# Mutating a nanobody against eIF2B subunit alpha

The starting design is a 126-residue nanobody that sits against helices and an adjoining loop of translation initiation factor eIF2B subunit alpha from Caenorhabditis elegans.

Target sequence: MVQESIISSFRGKLENDPSKSTSLATVETLLEVLDRSRATTVAEFQNELNQVVAALEKTDYSSTSIRSAADLFTRFTSLAPAALLDQEDFSQVLDLYRQRARSFIKNVRGSRAKISKCARLFFTHHMNILTHSYSKVVLETILDAHKSGYHLHVWVTESQPDASGKLVFEELKKNGVPTTLVLDSCVGYVMERIQAVLVGAEGVMETGGIINKIGTVNVCIIAKSRHVPVYVCAETIKFVREFPLNQADIPQEFKYRTSVIERNNLELEHPDVDYTAPEFLTLIITDVGAMKPEAVGEELIKMYI

Starting design: QVQLQESGGGLVQAGGSLRLSCTTSGFTFSSYAMSWFRQAPGEEREFVGAISWYGDSTSYADSVKGRFTISRDNAKNTFYLQMNSLKTEDTAVYYCAADHRFYPGIWLDSTEYIYWGQGTQVTVSS

Computed backbone of the complex, before any changes:
């Protein structure tokens, strides 16, 4: 069936490329829908997209990431004044949407390189950086700075329970970056040596806070207490229109990243993510520049208007 | 109403120095990163340099590195460009601009800045 074909294509993008974000896979999948579309009205096309997005949201992947990416896709690709939507030949409207969608996806694919280049503005030559969890954009940022001649020493937490920090440690060592692997409980012990914390985000909230791997809020609280800046590397496609005030307010689909089918009623006791309020963050370093956390809301407005 | 006003332009001999100022009003100055751009006749606006919200980070175009210095005084709502070792190719109208974002160099298209000054002419004679 068409929905099964689309879901299989979506899963295939993520399974065949481990570095691909759920957000990027979503917009690539929606481009396939747009390419095949024979809609004759905006309402017909929007209904077609809504059905596909609803089907994608029922997968084990983050519903918030899928919905946010789909909202951005729709607004960027079909941003049109009412007068344009009155065109008699809707196939010309669809062709405009296809052109905009391809440009949007090209920009999304280039985001990590832009973030890496922007982040170098905040590095110094002999810098101890603490990072927590596995983030492709953070890893690329560190490697870019190393190749550019910065003499970094990277402190990597183990990031239990998934131990993804061991993967980061091995990648950095393989590339000749001086690296120390530490227990998650050692963050307070080592923070006095650290000049900056560098983390990714699963989502950047409209208030400028972040959702990221469990343990992130602890790192950021300790960093703030020691006056160590916290830099968040995040693509703007990870920005979401949510307003959590505390850990209970985290959208349910973020809390447990893995398949709901594989859960064993651990969601109340073993969250995969936490929330870090904007007061514990210094900058959000994005593909459109660095910004203070309180400016994220204004950036979201620009994206949707 | 937001206003950005450049001053300090003029005629100077090659090898000389000038200091440009950008006085601002109508917004919370410390909430914005500030940038200098320049435009020679018949050319596109060219990025010169940018400074972060509190002046702790700067970015410069390659053509001006080592010769130009950007600074800001948040207490006076004023943004500065110190130009040393001026060359005839530095002749242009210089503009200050403001945005909440701080971004390296030529990546940020001039059309993405919200607030602009009127410009001040710098002419470098040989």
């Amino acid at each position: 069936m068409v929905q099964e074909s689309i879901i299989s294509s979506f899963r295939g993008k993520l399974e065949n490329d481990p570095s691909k974000s759920t957000s990027l896979a979503t917009v690539e999948t929606l481009l396939e829908v747009l390419d095949r579309s024979r809609a004759t009205t905006v309402a017909e096309f929007q209904n077609e997209l809504n059905q596909v997005v609803a089907a994608l949201e029922k997968t084990d992947y983050s519903s918030t990431s899928i919905r946010s990416a789909a909202d951005l896709f729709t607004r960027f690709t079909s941003l049109a004044p009412a007068a344009l939507l009155d065109q008699e030949d809707f196939s010309q409207v669809l062709d405009l949407y296809r052109q905009r969608a391809r440009s949007f996806i090209k920009n999304v694919r280039g985001s990590r390189a832009k973030i890496s280049k922007c982040a170098r503005l905040f590095f110094t030559h002999h810098m101890n950086i603490l990072t927590h969890s596995y983030s492709k954009v953070v890893l690329e940022t560190i490697l870019d700075a190393h190749k550019s001649g910065y003499h970094l020493h990277v402190w990597v937490t183990e990031s239990q329970p998934d131990a993804s920090g061991k993967l980061v440690f091995e990648e950095l060592k393989k590339n000749g970056v001086p690296t120390t692997l530490v227990l998650d409980s050692c963050v307070g012990y080592v923070m006095e040596r650290i000049q900056a914390v560098l983390v990714g985000a699963e989502g950047v909230m409209e208030t400028g806070g972040i959702i990221n791997k469990i343990g992130t809020v602890n790192v950021c609280i300790i960093a703030k207490s020691r006056h160590v800046p916290v830099y968040v590397c995040a693509e703007t496609i990870k920005f979401v229109r949510e307003f959590p005030l505390n850990q209970a307010d985290i959208p349910q689909e973020f809390k447990y990243r893995t398949s709901v089918i594989e859960r064993n009623n651990l969601e109340l006791e073993h969250p995969d993510v936490d929330y870090t309020a904007p007061e514990f963050l210094t900058l959000i370093i994005t593909d459109v520049g660095a910004m203070k956390p309180e400016a994220v809301g204004e950036e979201l407005i620009k994206m949707y208007i | 109403q937001v206003q950005l006003q450049e001053s300090g332009g003029g005629l100077v001999q090659a090898g000389g120095s000038l200091r440009l100022s950008c006085t601002t009003s109508g917004f919370t100055f410390s909430s914005y990163a500030m940038s200098w751009f320049r435009q020679a006749p018949g050319e596109e606006r060219e990025f010169v340099g940018a400074i972060s919200w509190y002046g702790d980070s700067t970015s410069y175009a390659d053509s001006v590195k080592g010769r130009f210095t950007i600074s800001r005084d948040n207490a006076k709502n004023t943004f500065y460009l110190q130009m040393n070792s001026l060359k005839t190719e530095d002749t242009a109208v210089y503009y200050c601009a403001a945005d909440h974002r701080f971004y390296p160099g030529i990546w940020l298209d001039s059309t993405e800045y919200i607030y602009w000054g009127q410009g001040t002419q710098v002419t470098v004679s040989s």

All structures and outcomes here are computed predictions, plausible but untested by experiment. Residues are numbered sequentially along each chain.

The binder's CDR3 supplies much of the interface. Its F102 rests on target L121 and F122 and forms a backbone-to-backbone hydrogen bond with target A290. Binder P104 meets target K117, C118 and L121, while binder W107 lies against target K114 and K117. In CDR2, W53 covers target L283 and A290 through K292.

## S30Q and S59W

What happens when two binder serines grow, to glutamine in CDR1 and tryptophan in CDR2?

Result: Predicted affinity falls sharply. Originally, S30 hydrogen-bonds through its backbone to target K292, and S59 touches target L121. The variant cannot be placed reliably on the target. Tryptophan may be too bulky beside L121, but this pair does not separate the mutations. Neither is kept.

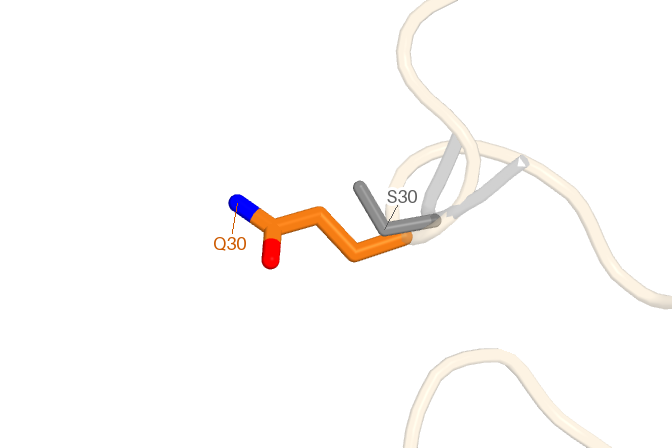
Close-up of S30Q; throughout the close-ups, old side chains are gray, new ones orange and any target residues blue. The close-ups each come from a single predicted structure, whose polar contacts are dashed; the description keeps to bonds found in a majority of the models.

## S59L and W107E

How does the binder fare with leucine at 59 and glutamate at CDR3 position 107?

Result: The variant comes out far behind the starting design in the prediction and is dropped. Glutamate might seem suited to target K114 and K117, but lysines also have long hydrocarbon stems for a tryptophan to lie on. Losing that surface may matter, although no dependable arrangement emerges and leucine beside target L121 could also be responsible.

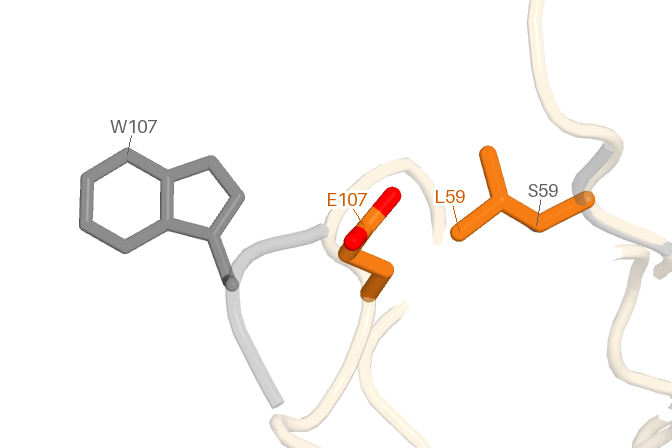
W107E and S59L, with the old binder laid onto the new pose.

## S59N and W107Q

Do neutral amides suit the same binder positions?

Result: There is a large fall in predicted affinity, so the starting design stays. The contacts of S59 with target L121 and of W107 with the target lysines give way to an uncertain placement. Both variants lacking W107 fare badly, suggesting that its ring matters, but both also alter position 59.

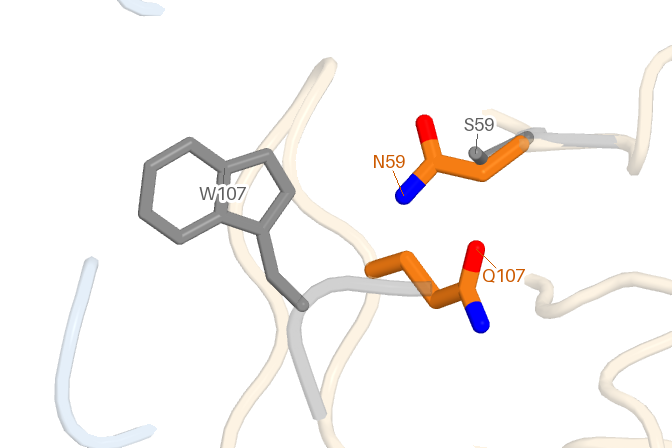
W107Q and S59N, with the old binder superimposed on the new pose.

## S31D and S59D

What follows from placing aspartates in CDR1 and CDR2?

Result: Predicted affinity rises, and both mutations are carried forward. Binder S31 only grazes target K292, whereas D31 forms a salt bridge with it. D59 keeps the contact with target L121, and binder S57 gains a hydrogen bond to that leucine's backbone. The charge pair is a plausible contributor, though neither mutation is tested alone.

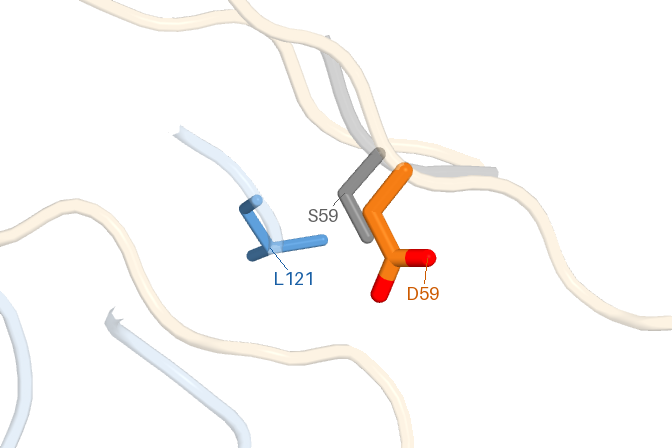
S59D beside target L121.

## S30F and D31S

What if binder position 30 becomes phenylalanine while 31 returns to serine?

Result: In the prediction, this variant lands far behind the best design so far and is discarded. It has no trustworthy docked position. Serine gives up the charge that pairs with target K292, and phenylalanine adds bulk where S30 bonds to that lysine through its backbone. Either could contribute.

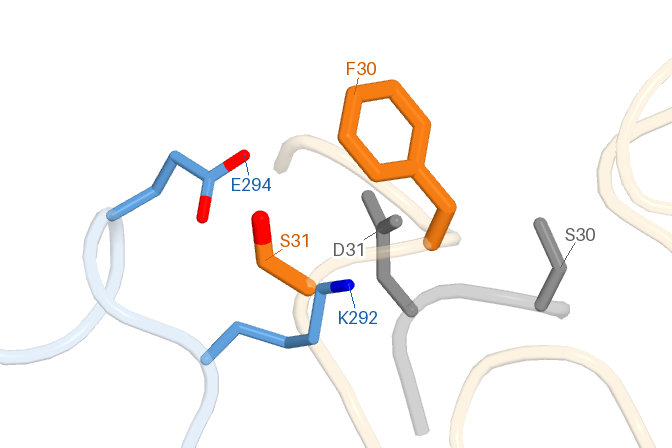
D31S and S30F with target K292 and E294.

## I106V

Does trimming one carbon from this CDR3 side chain matter?

Result: Predicted affinity falls steeply, and I106 stays. The isoleucine makes only marginal contact with target K117, yet with valine the model finds no convincing complex. The contacts do not explain so large an effect.

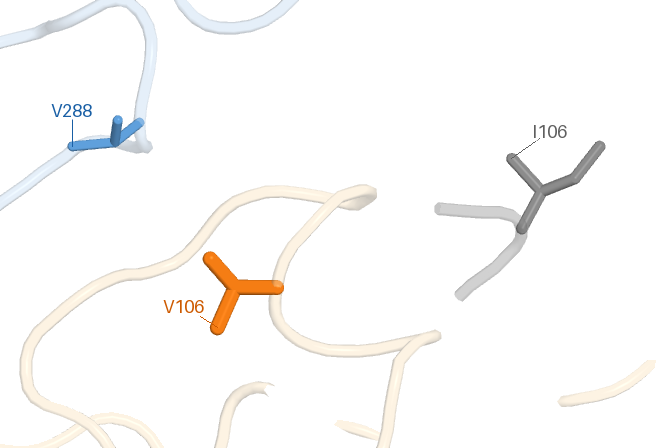
I106V with target V288, the old binder laid onto the new pose.

## S30Q

What does glutamine at binder position 30 do by itself?

Result: Predicted affinity is about unchanged, so S30 is retained. The hydrogen bond to target K292 survives, as one made by the backbone can. Elsewhere, binder H100 gains a hydrogen bond to target E298, and binder W107 loses contact with target K114. This points to S59W as the likelier problem in the earlier pair, though the background now differs.

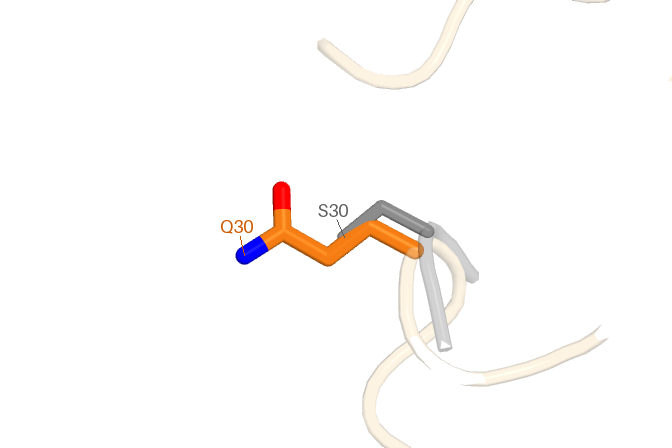
Close-up of S30Q.

## I106E

How does an acidic side chain fare at binder position 106?

Result: The variant comes out far ahead in the prediction and becomes the best design so far. Where isoleucine hardly reaches target K117, glutamate lies along it and forms a salt bridge. Binder W107 also gains contact with target G289. Glutamate probably suits this spot because it combines reach with a charge opposite to lysine's.

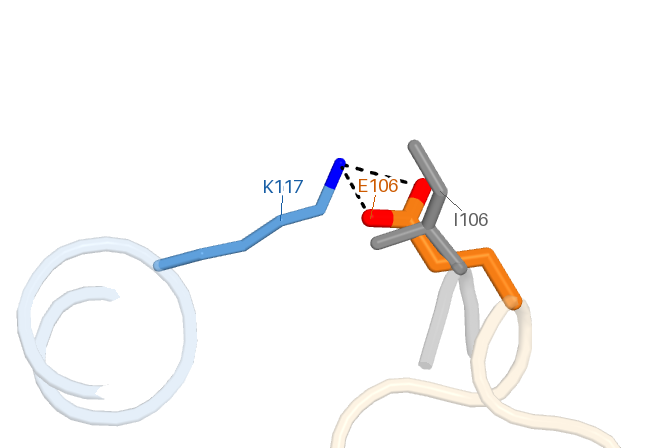
I106E beside target K117.

## E106Y

What happens with tyrosine at that position?

Result: Predicted affinity falls a long way, so E106 is kept. Tyrosine still rests against target K117 but cannot form the salt bridge, suggesting that charge matters more than contact alone. Binder Y103 gains contact with target V288, but binder W53 and P104 part from target F122 and K117, respectively, and binder Y54 loses its hydrogen bond to target K292.

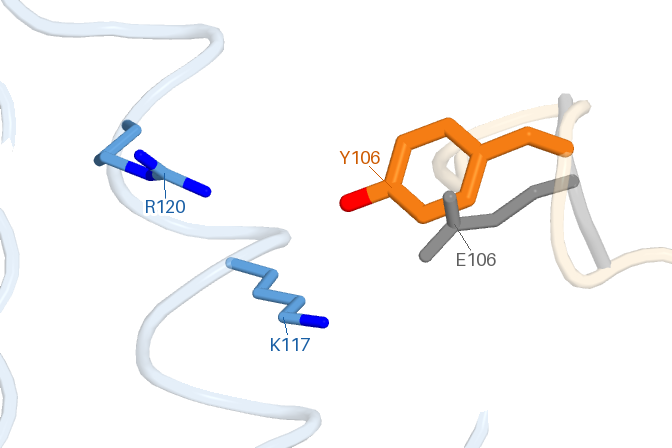
E106Y with target K117 and R120.

## H100W

What does a larger ring do at CDR3 position 100?

Result: The two designs come out roughly level in the prediction, and H100 stays. Like histidine, tryptophan touches target A295 and E298 and hydrogen-bonds to target E299. Other changes may offset each other: binder E112 gains a salt bridge with target K302, while binder D31 nears the like-charged target E294, and binder R101 loses its hydrogen bond to target V288's backbone and its contact with M291.

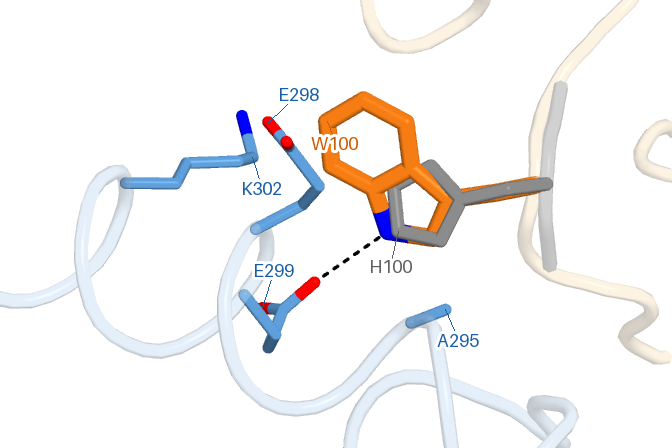
H100W with target A295, E298, E299 and K302.

## H100R

How does arginine compare with that histidine?

Result: Predicted affinity rises slightly, and R100 is carried forward. Arginine keeps the contact with target A295 and trades the hydrogen bond to target E299 for a salt bridge with E298. A positive charge plausibly suits this acidic stretch of helix. The gain may be limited because binder D31 approaches target E294 and binder P104 loses contact with target K117.

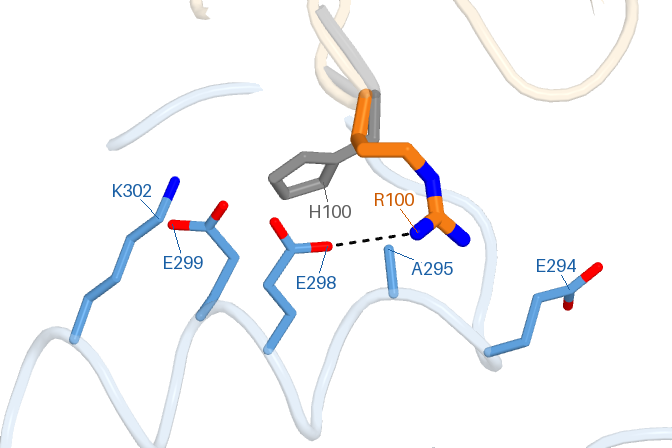
H100R with target E294, A295, E298, E299 and K302.

## F102I

What comes of exchanging this CDR3 aromatic ring for a branched hydrophobic side chain?

Result: The prediction puts the variant far behind, so F102 remains. Phenylalanine lies against target L121 and F122 while its backbone bonds to target A290; with isoleucine, the binder has no reliable placement. Hydrophobicity alone seems insufficient, and the flat ring may help hold the backbone in position.

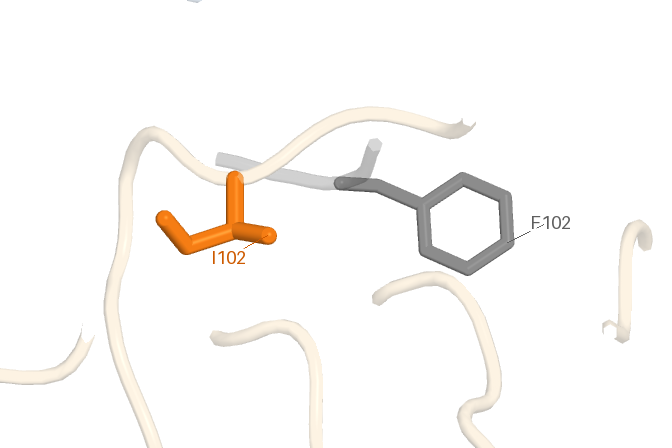
F102I, with the old binder overlaid on the new pose.

## Y54E and R100T

What is the effect of glutamate at CDR2 position 54 together with threonine at 100?

Result: Predicted affinity hardly moves, and neither mutation is adopted. Y54 rests on and hydrogen-bonds to target K292, which E54 merely brushes. T100 gives up the salt bridge with target E298, binder D31 loses its own with K292, and binder D99 nears the like-charged target E299. Binder P104 and E106 gain packing against target K117, but the contacts do not readily explain the even outcome.

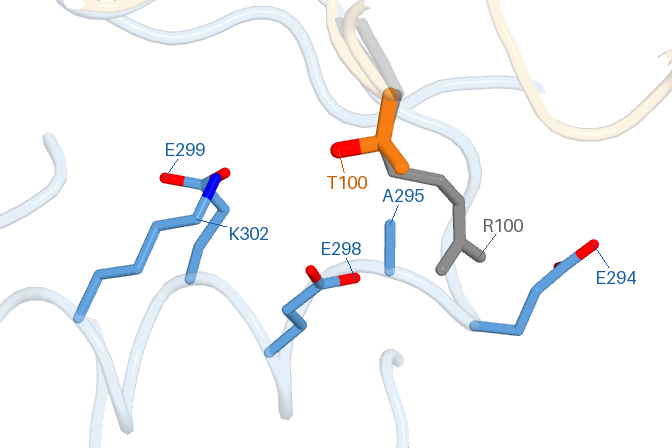
R100T with target E294, A295, E298, E299 and K302.

## S57I

How does a hydrophobic side chain fare at CDR2 position 57?

Result: The variant finishes about even in the prediction, so S57 stays. Isoleucine keeps the contact with target F122 but loses the hydrogen bond to target L121's backbone. Binder P104 and Y113 gain contact with target K117 and K302, perhaps balancing packing lost by binder W53, Y54 and R101.

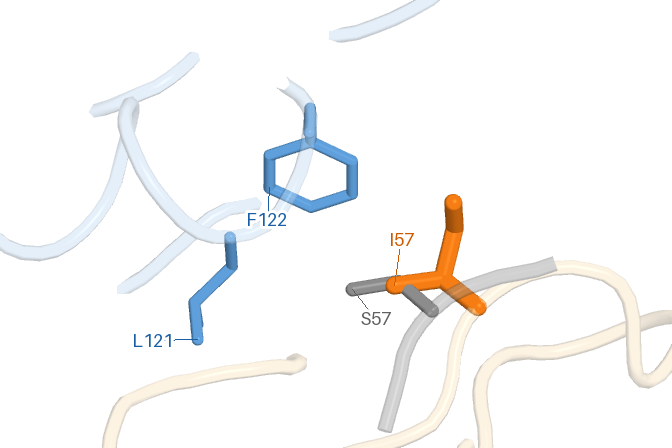
S57I with target L121 and F122.

## What this target wants from a binder

The best design overall carries S31D, S59D, H100R and I106E. It comes out far ahead of the start in the prediction, with a confidently modelled interface.

Final design: QVQLQESGGGLVQAGGSLRLSCTTSGFTFSDYAMSWFRQAPGEEREFVGAISWYGDSTDYADSVKGRFTISRDNAKNTFYLQMNSLKTEDTAVYYCAADRRFYPGEWLDSTEYIYWGQGTQVTVSS

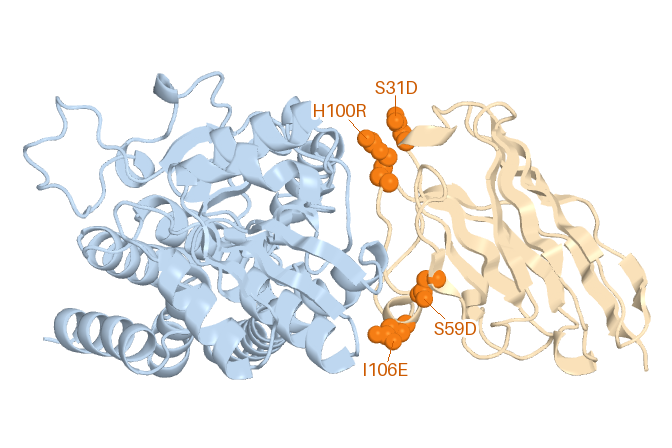
The final complex, with the target pale blue, the binder pale orange and side chains that differ from the start as orange spheres.

The predictions favor an aromatic core: binder F102 on target L121 and F122, binder W53 across target F122, L283 and A290 through K292, and probably binder W107 against target K114, C118 and D287 through G289.

Around that core, they favor complementary charges. The clearest case is glutamate at binder 106, facing target K117. Aspartates at binder 31 and 59 help as a pair, with D31 meeting target K292. Arginine at binder 100, opposite target E298, adds only a little, and that position tolerates other side chains, as does 57.

The predictions argue against isoleucine at binder 102 and valine or tyrosine at 106. They also caution against replacing W107, or placing tryptophan at 59 or phenylalanine at 30, though that evidence comes from paired mutations.